Minibinder design against a Bacillales SMI1/KNR4 family protein

The binder covered a mixed surface on its target, an SMI1/KNR4 family protein from Bacillales. A helical patch of aromatic and aliphatic side chains lay beside loops rich in acidic residues and exposed backbone. The 71-residue minibinder met this surface mainly with its first two helices. All structures and binding effects described here came from computation, and none was measured in a laboratory.

Target sequence: MWKEFVTAISNEYHFGNPASKTDVTQLQVELNVELTKELVGLFSETNGIFDYYHCPLIWSAKQVLEDNLFFRNFEEYQDLYMPFDNLLFFSDAGNGDLFCYAITKNGTIEKTDIYVWNHEDDSRIWVASSLQDYIEGWLTGRISV

Starting binder sequence: MLTREQIEFVFDRYAEKIKKRLPNFKGDPEAREARAERMAVSLIGKLARNGVSEEIIEEVAERLAEVIESA

Structure prediction before any mutation:
């Protein structure tokens, strides 16, 4: 269970109500993506994982939808960065860098690997093999940016 | 919408990264300038997608420009 997993590592986070299936479906349609089973499972327990400093460990479904659309459509990014439609952002490091999955051209996420997008140089670098690996690594300090 | 305290927290995180990274950047001057622009526009984007008003974004952007200039 995701809530127990996070709580076993850190007591600095809190949880929400489960995301509605309608919200998750809307997100997938609007972003043209199928979420991973692990992320769908997390949303069925809690609609995001939050700290008290406005730096969520995992964004809510609404934030995932809105911020990914923002990144895909913000004109000021278009001369600075490669397109974002091949990435699904779900968390940020609080300093401008974001964590994401890679989306295939068919709208699938074929690998559960997690990448960090570096806002300084637009790099997209592997950091974890799964959502569980990412959460553990971030909370323990093994993953840093 | 972010509170002023939350906006300051975000600014401090971005400024901290600029102060660490930009002075130690080993690329040529044009690449350094492009990196600085990306860092500034990324903060602007963060505030914009969190509903911060244009007036406050301008204020914070001016403060970040001073950090970049001193880095």
């Amino acid at each position: 269970m995701w809530k127990e997993f996070v709580t076993a590592i850190s007591n600095e986070y809190h949880f929400g109500n489960p995301a509605s299936k309608t919200d998750v479906t809307q997100l997938q349609v609007e972003l043209n993506v199928e979420l991973t089973k692990e992320l769908v499972g997390l949303f069925s327990e809690t609609n995001g994982i939050f700290d008290y400093y406005h730096c969520p460990l995992i964004w809510s479904a609404k934030q995932v939808l809105e911020d990914n659309l923002f990144f895909r459509n913000f004109e000021e990014y278009q001369d600075l960065y490669m397109p974002f439609d091949n990435l699904l952002f779900f968390s940020d490091a609080g300093n401008g860098d974001l964590f994401c999955y890679a989306i295939t051209k068919n709208g699938t996420i074929e690998k559960t690997d997690i990448y960090v997008w570096n806002h300084e140089d637009d790099s997209r670098i592997w950091v974890a093999s799964s959502l569980q690996d990412y959460i553990e690594g971030w909370l323990t300090g093994r993953i840093s940016v | 919408m972010l509170t002023r305290e939350q906006i300051e927290f975000v600014f401090d995180r971005y400024a901290e990264k600029i102060k660490k990274r930009l002075p130690n950047f080993k690329g040529d001057p044009e690449a350094r300038e492009a990196r600085a622009e990306r860092m500034a526009v990324s903060l602007i984007g963060k505030l914009a997608r969190n509903g911060v008003s244009e007036e406050i974004i301008e204020e914070v952007a001016e403060r970040l420009a001073e950090v970049i200039e001193s880095a």

Helix 1 of the binder ran past the target's Y53 and its loop from A93 to D97. Helix 2 crossed the target's F70, Y77, L80 and Y81, and both helices reached the loop carrying H119 and E120. Each round started from the best design so far and was compared with it. Below, residues numbered 50 or lower belong to the binder, and higher numbers to the target.

Round 1 swapped R to L at position 38 and V to K at position 41, and the design ranked far lower. R38 had hydrogen bonded to the backbone of the target's L80, while V41 rested against Y77 and L80. The variant had no reliable pose. Losing the hydrogen bond or placing a charge on a hydrophobic patch could each have been responsible.

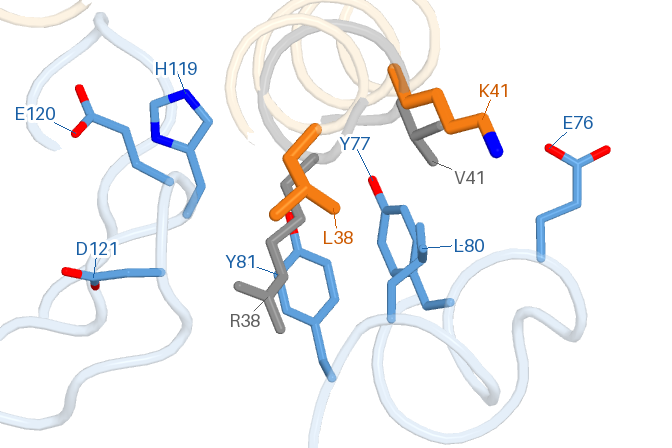
R to L at 38 and V to K at 41 near target Y77, L80 and E120, with old side chains gray, new ones orange and target residues blue. In every panel, a dashed line is a polar contact in that particular model; the discussion ignores those that don't recur across predictions.

Round 2 swapped Y to L at position 14 and R to K at position 38. Predicted binding was much weaker, and the binder could not be placed with confidence. Y14 had lain against the target's N95 and G96. Leucine lacks its flat ring, and lysine keeps arginine's charge without its broad hydrogen-bonding tip, so either swap may have hurt.

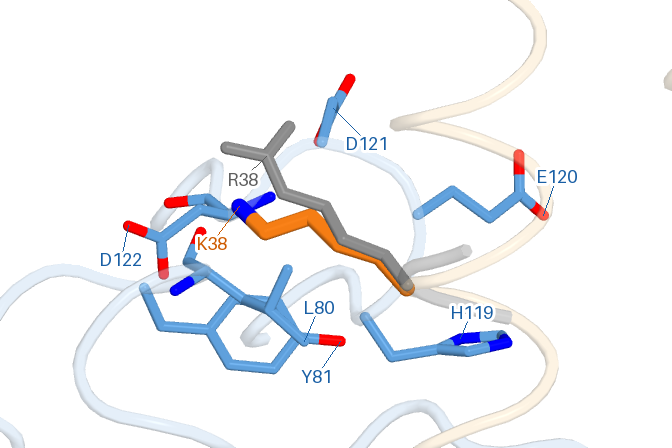
R to K at 38, laid onto the earlier pose, near target L80, Y81 and E120.

In round 3, S to I at position 42 was predicted to stabilize the complex. Serine had touched only the target's H119, whereas isoleucine also reached F71, Y77, Y81 and W117. The larger hydrophobic side chain probably filled an aromatic pocket that serine had left mostly empty. Y14 also gained a hydrogen bond to the G96 backbone. The swap was kept.

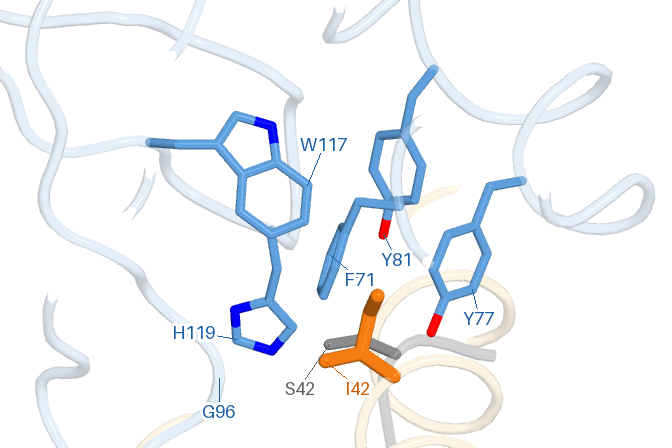
S to I at 42 among target F71, Y77, Y81, W117 and H119.

Round 4 swapped N to T at position 50 and ranked lower. Both residues only grazed the target's H54. Farther away, Y14 lost its hydrogen bond to G96 and R38 gained contact with D121, but the local contacts offered no clear explanation.

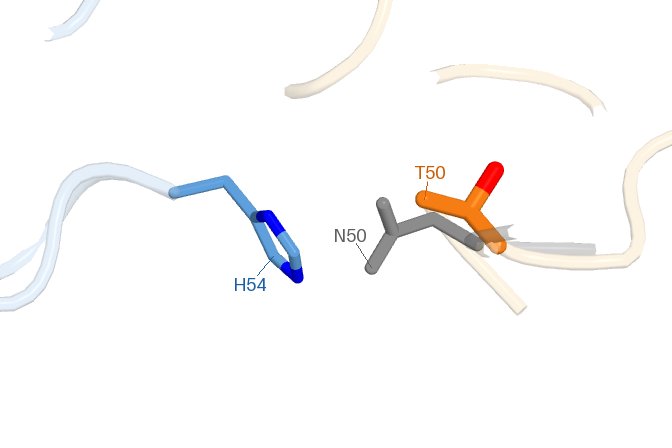
N to T at 50 beside target H54.

With Y to Q at position 14 in round 5, predicted binding became much weaker. Tyrosine had covered the target's G94, N95 and G96 and hydrogen bonded to the G96 backbone, and no dependable pose emerged without it. Glycines leave a loop's backbone exposed, which probably suited a flat ring better than a flexible amide.

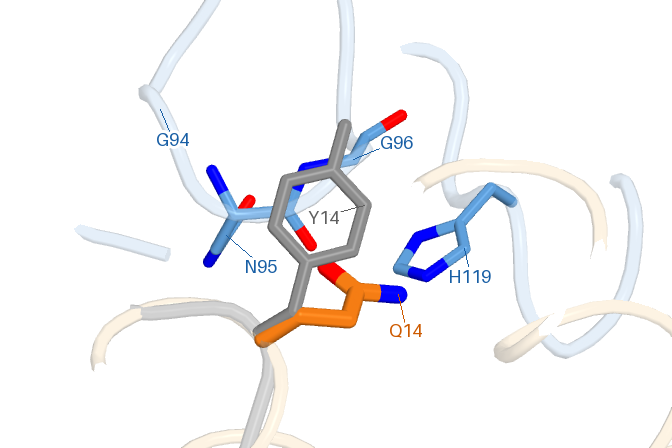
Y to Q at 14, laid onto the earlier pose, near target G94, N95 and G96.

Round 6 swapped M to F at position 39, and predicted binding was stronger. Phenylalanine lay against the target's H119 and E120, as methionine had, and a few contacts elsewhere disappeared. The gain did not come from new partners, though a rigid ring may have fitted the same ones more snugly. F39 joined I42 in the best design so far.

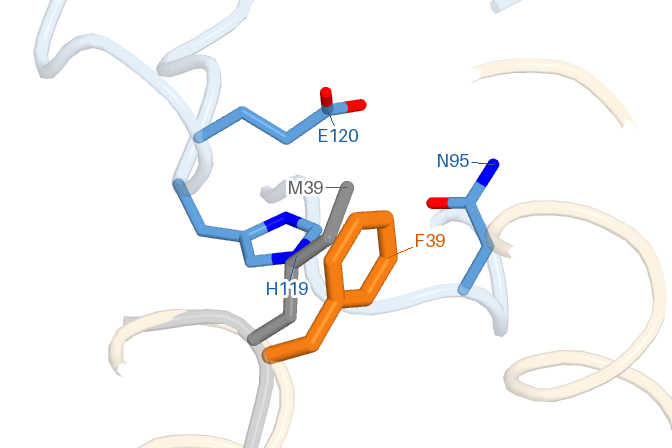
M to F at 39 beside target H119 and E120.

In round 7, R to T at position 13 ranked far lower. Arginine had hydrogen bonded to the backbone of the target's A93 and lain against G94, while threonine touched only N95. The short side chain apparently could not reach the backbone anchor. A hydrogen bond between N50 and H54 was also lost.

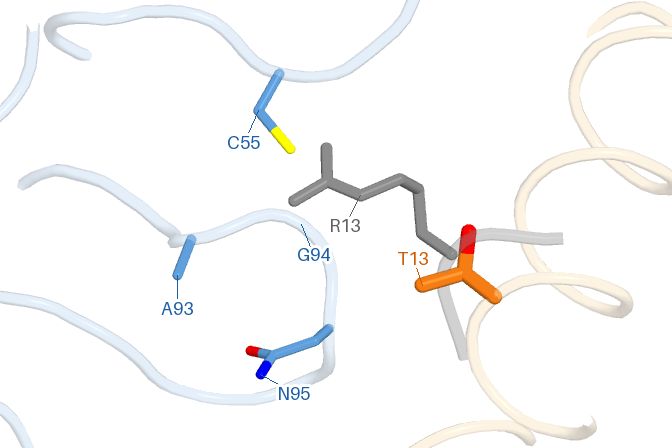
R to T at 13 near target A93, G94 and N95.

Round 8 swapped K to R at position 26 and G to E at position 45, leaving predicted binding about the same. Neither residue at 26 had lasting contact with the target. Glycine had only brushed F70 and Y77, whereas glutamate met F74 but sat near the negative E76. Added contact and repulsion may have cancelled, and neither swap was kept.

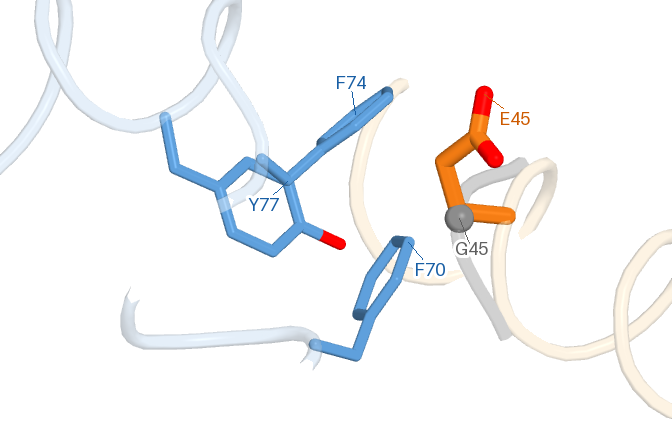
G to E at 45 near target F70, F74 and Y77.

Round 9 swapped R to Y at position 21 and I to A at position 42, and was predicted to destabilize the complex greatly. Tyrosine still touched the target's E120 but could not form arginine's salt bridge. Alanine withdrew from the aromatic pocket and kept only H119. R35 also lost its salt bridges to E120 and D121. Both packing and charge pairing had suffered, so neither swap could be singled out.

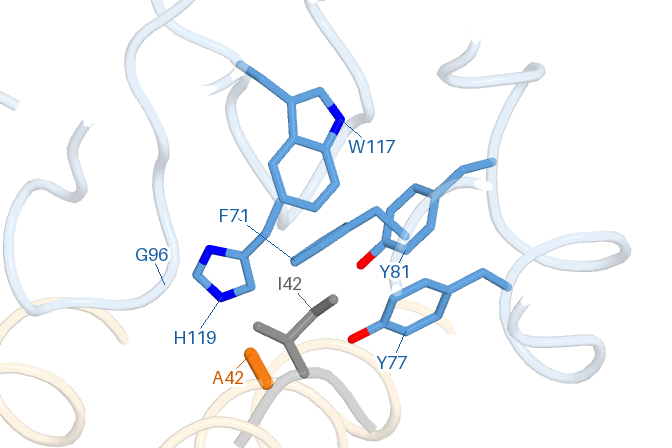
I to A at 42 among target Y77, Y81, W117 and H119.

R to P at position 49, in round 10, ranked far lower. Proline still touched the target's D67 and F70, but arginine's salt bridge to D67 was gone. Proline also lacks the backbone hydrogen that a helix needs, so strain in helix 2 may have added to the cost.

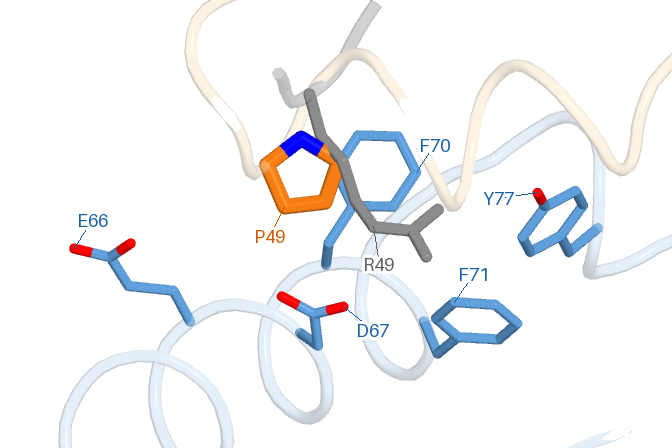
R to P at 49 near target D67 and F70.

Round 11 swapped E to R at position 37 and F to W at position 39, and predicted binding was weaker. Arginine leaned on the target's L80, which glutamate had hardly reached. Tryptophan kept phenylalanine's partners and added a hydrogen bond to E120. However, I42 traded contact with Y81 for F71, and N50 lost its bond to H54. The added bulk may have disturbed the neighboring fit.

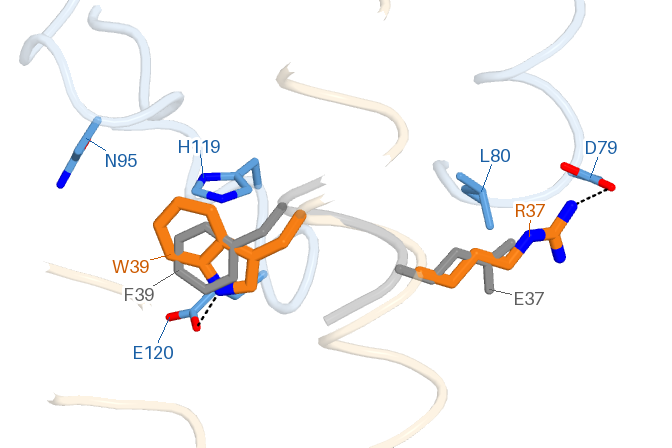
E to R at 37 and F to W at 39 near target L80, H119 and E120.

In round 12, E to K at position 5 left the ranking essentially unchanged. Glutamate had touched the target's Y52 and hydrogen bonded to it, while lysine found no regular partner. That contact seemed to contribute little, and E5 stayed.

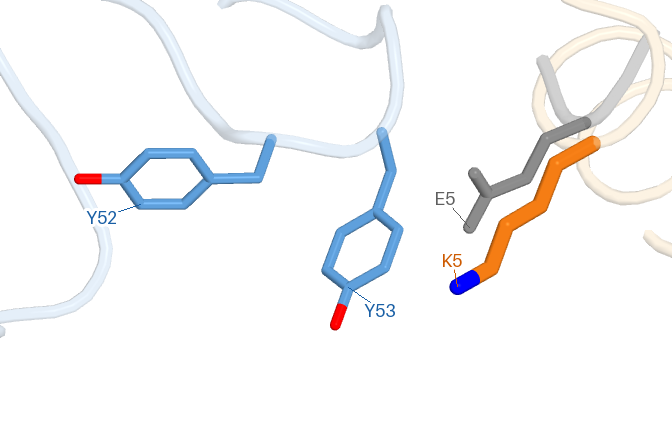
E to K at 5 near target Y52 and Y53.

Round 13 swapped Y to K at position 14 and R to I at position 38, and ranked lower. The binder shifted on the target. Lysine gave up tyrosine's contacts with N95 and G96 and only skimmed D92 and G94. Isoleucine lost arginine's hydrogen bonds to the L80 and E120 backbones and settled against F71, G96, W117 and H119, while R35 lost its salt bridges. The new hydrophobic contacts apparently did not repay these losses.

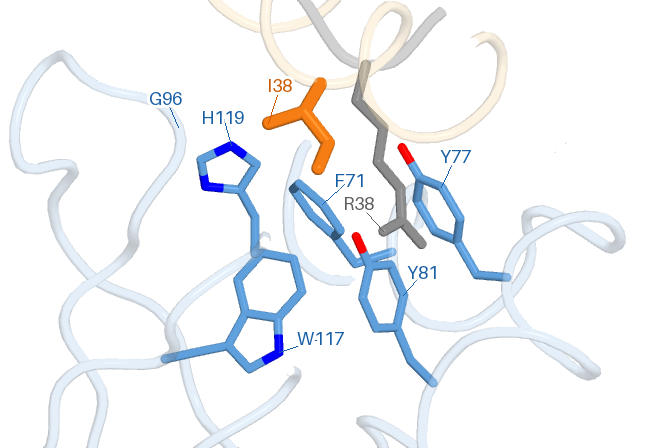
R to I at 38, with the old binder laid onto the new pose, near target F71, W117 and H119.

Round 14 swapped R to I at position 35, which made predicted binding much weaker. Arginine had formed salt bridges with the target's E120 and D121. Isoleucine made no lasting contact, and the binder moved, also separating E5 from Y52. A purely hydrophobic side chain presumably had nothing to offer this acidic loop.

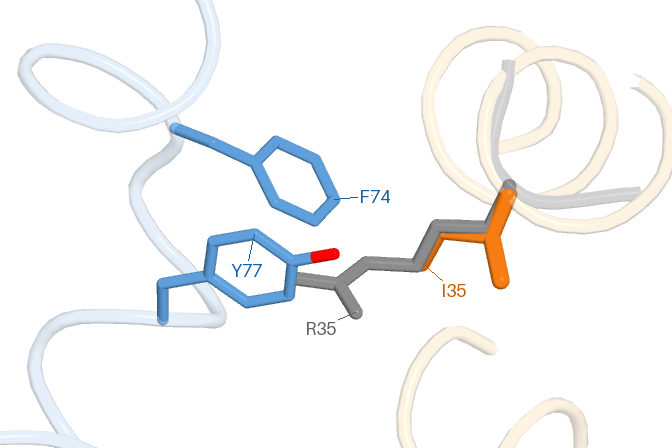
R to I at 35, with the old binder laid onto the new pose, near target F74 and Y77.

In round 15, E to D at position 37 and R to E at position 49 ranked far lower, with no trustworthy pose. E37 had scarcely met the target's L80, whereas R49 had paired with D67. Putting a negative charge opposite that aspartate was the likelier cause, although the swaps were not tested separately.

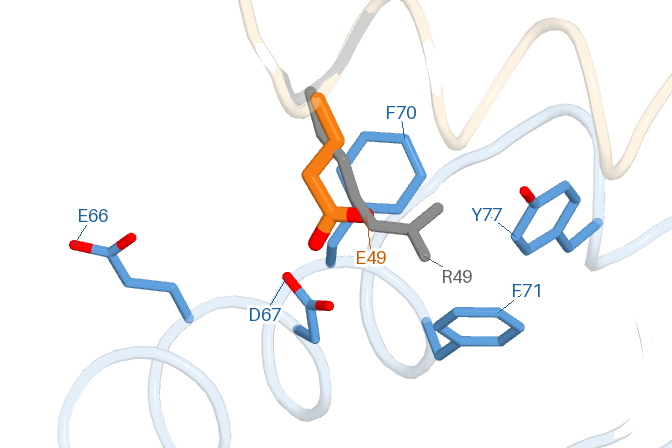
R to E at 49, laid onto the earlier pose, near target D67 and F70.

R to K at position 35, in round 16, was predicted to destabilize the complex severely, and the binder's placement became uncertain. Positive charge alone was therefore not enough beside the target's E120 and D121. Arginine's flat tip and the geometry of its hydrogen bonds may have mattered more.

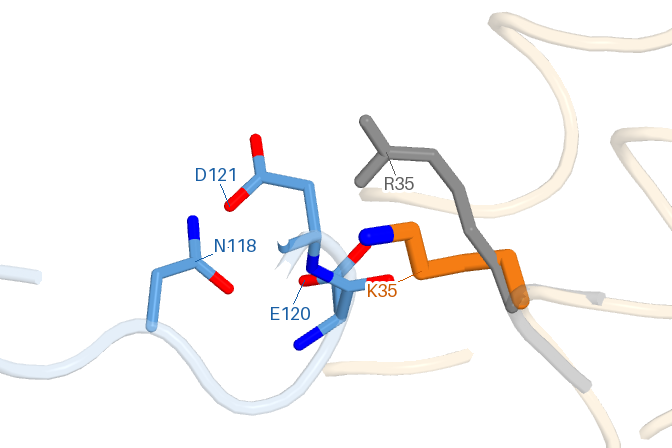
R to K at 35, laid onto the earlier pose, near target E120 and D121.

Round 17 swapped K to R at position 17 and I to T at position 42. Predicted binding was far weaker, and no reliable pose was found. K17 had touched the target's N95 and hydrogen bonded to the V145 backbone. Threonine put a smaller, polar group at the pocket position, a plausible cost given serine and alanine there, but R17 may also have contributed.

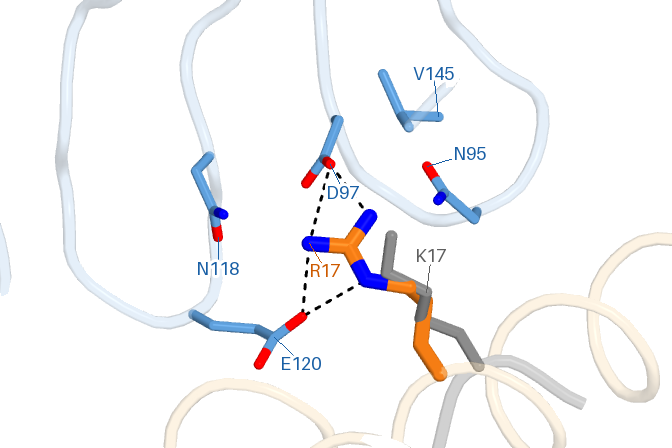
K to R at 17 near target N95, D97, E120 and V145.

Round 18 swapped F to Y at position 9 and K to R at position 20, and ranked higher. Tyrosine lay against the target's Y53, as phenylalanine had. Arginine hydrogen bonded to the V145 backbone, where K20 had made no consistent contact. Q6 also gained contact with Y53, and Y14 with G94. Arginine's longer reach offered one explanation, but the gain belonged to the pair, and both swaps were kept.

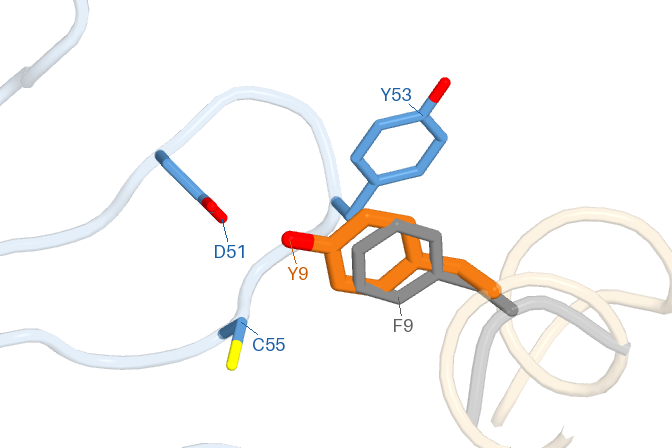
F to Y at 9 near target D51, Y53 and C55.

In round 19, R to H at position 35 ranked about level. Histidine lost the salt bridges to the target's E120 and D121 but still lay against E120 and hydrogen bonded to it. Set beside isoleucine and lysine, this suggested that a flat hydrogen-bonding group mattered more here than charge. R35 was retained.

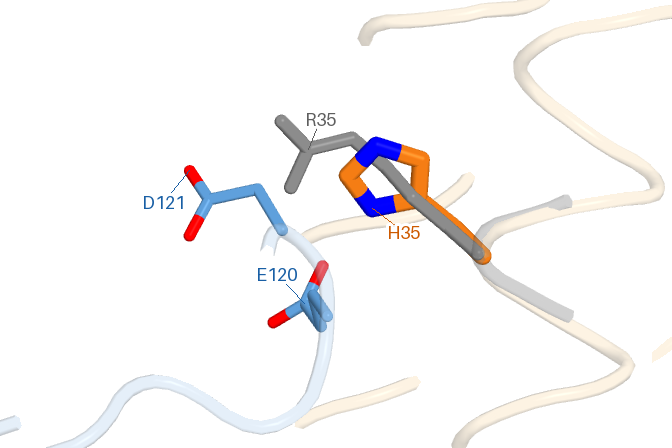
R to H at 35 beside target E120 and D121.

The best design overall came from round 18. It carried Y9, R20, F39 and I42, ranked far higher than the start, and had a confidently predicted interface.

Final binder sequence: MLTREQIEYVFDRYAEKIKRRLPNFKGDPEAREARAERFAVILIGKLARNGVSEEIIEEVAERLAEVIESA

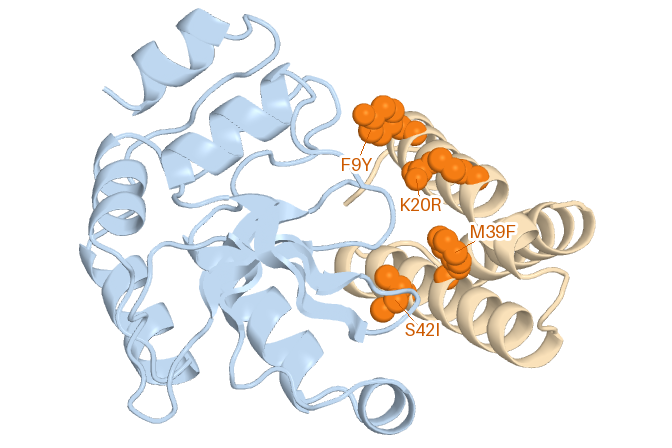
The whole final complex, with the target pale blue, the binder pale orange and side chains that differ from the start as orange spheres.

The predictions favored a binder with a hydrophobic center and well-placed hydrogen bonds around it. On helix 2, that meant isoleucine at 42 in the target's pocket by Y77, Y81 and H119, and phenylalanine at 39 against H119 and E120. Position 35 suited arginine or histidine facing E120, and 49 suited arginine facing D67. On helix 1, R13 and Y14 held the loop from A93 to G96. Y9 by Y53 and R20 by V145 were favored as a pair. K17, R21, R38 and V41 also seemed worth keeping, though each was changed only alongside another residue.

The predictions argued against small or polar residues at 42, lysine or isoleucine at 35, proline or an acid at 49, threonine at 13 or 50, and losing the ring at 14. Neither a conserved charge nor an extra contact guaranteed stronger predicted binding.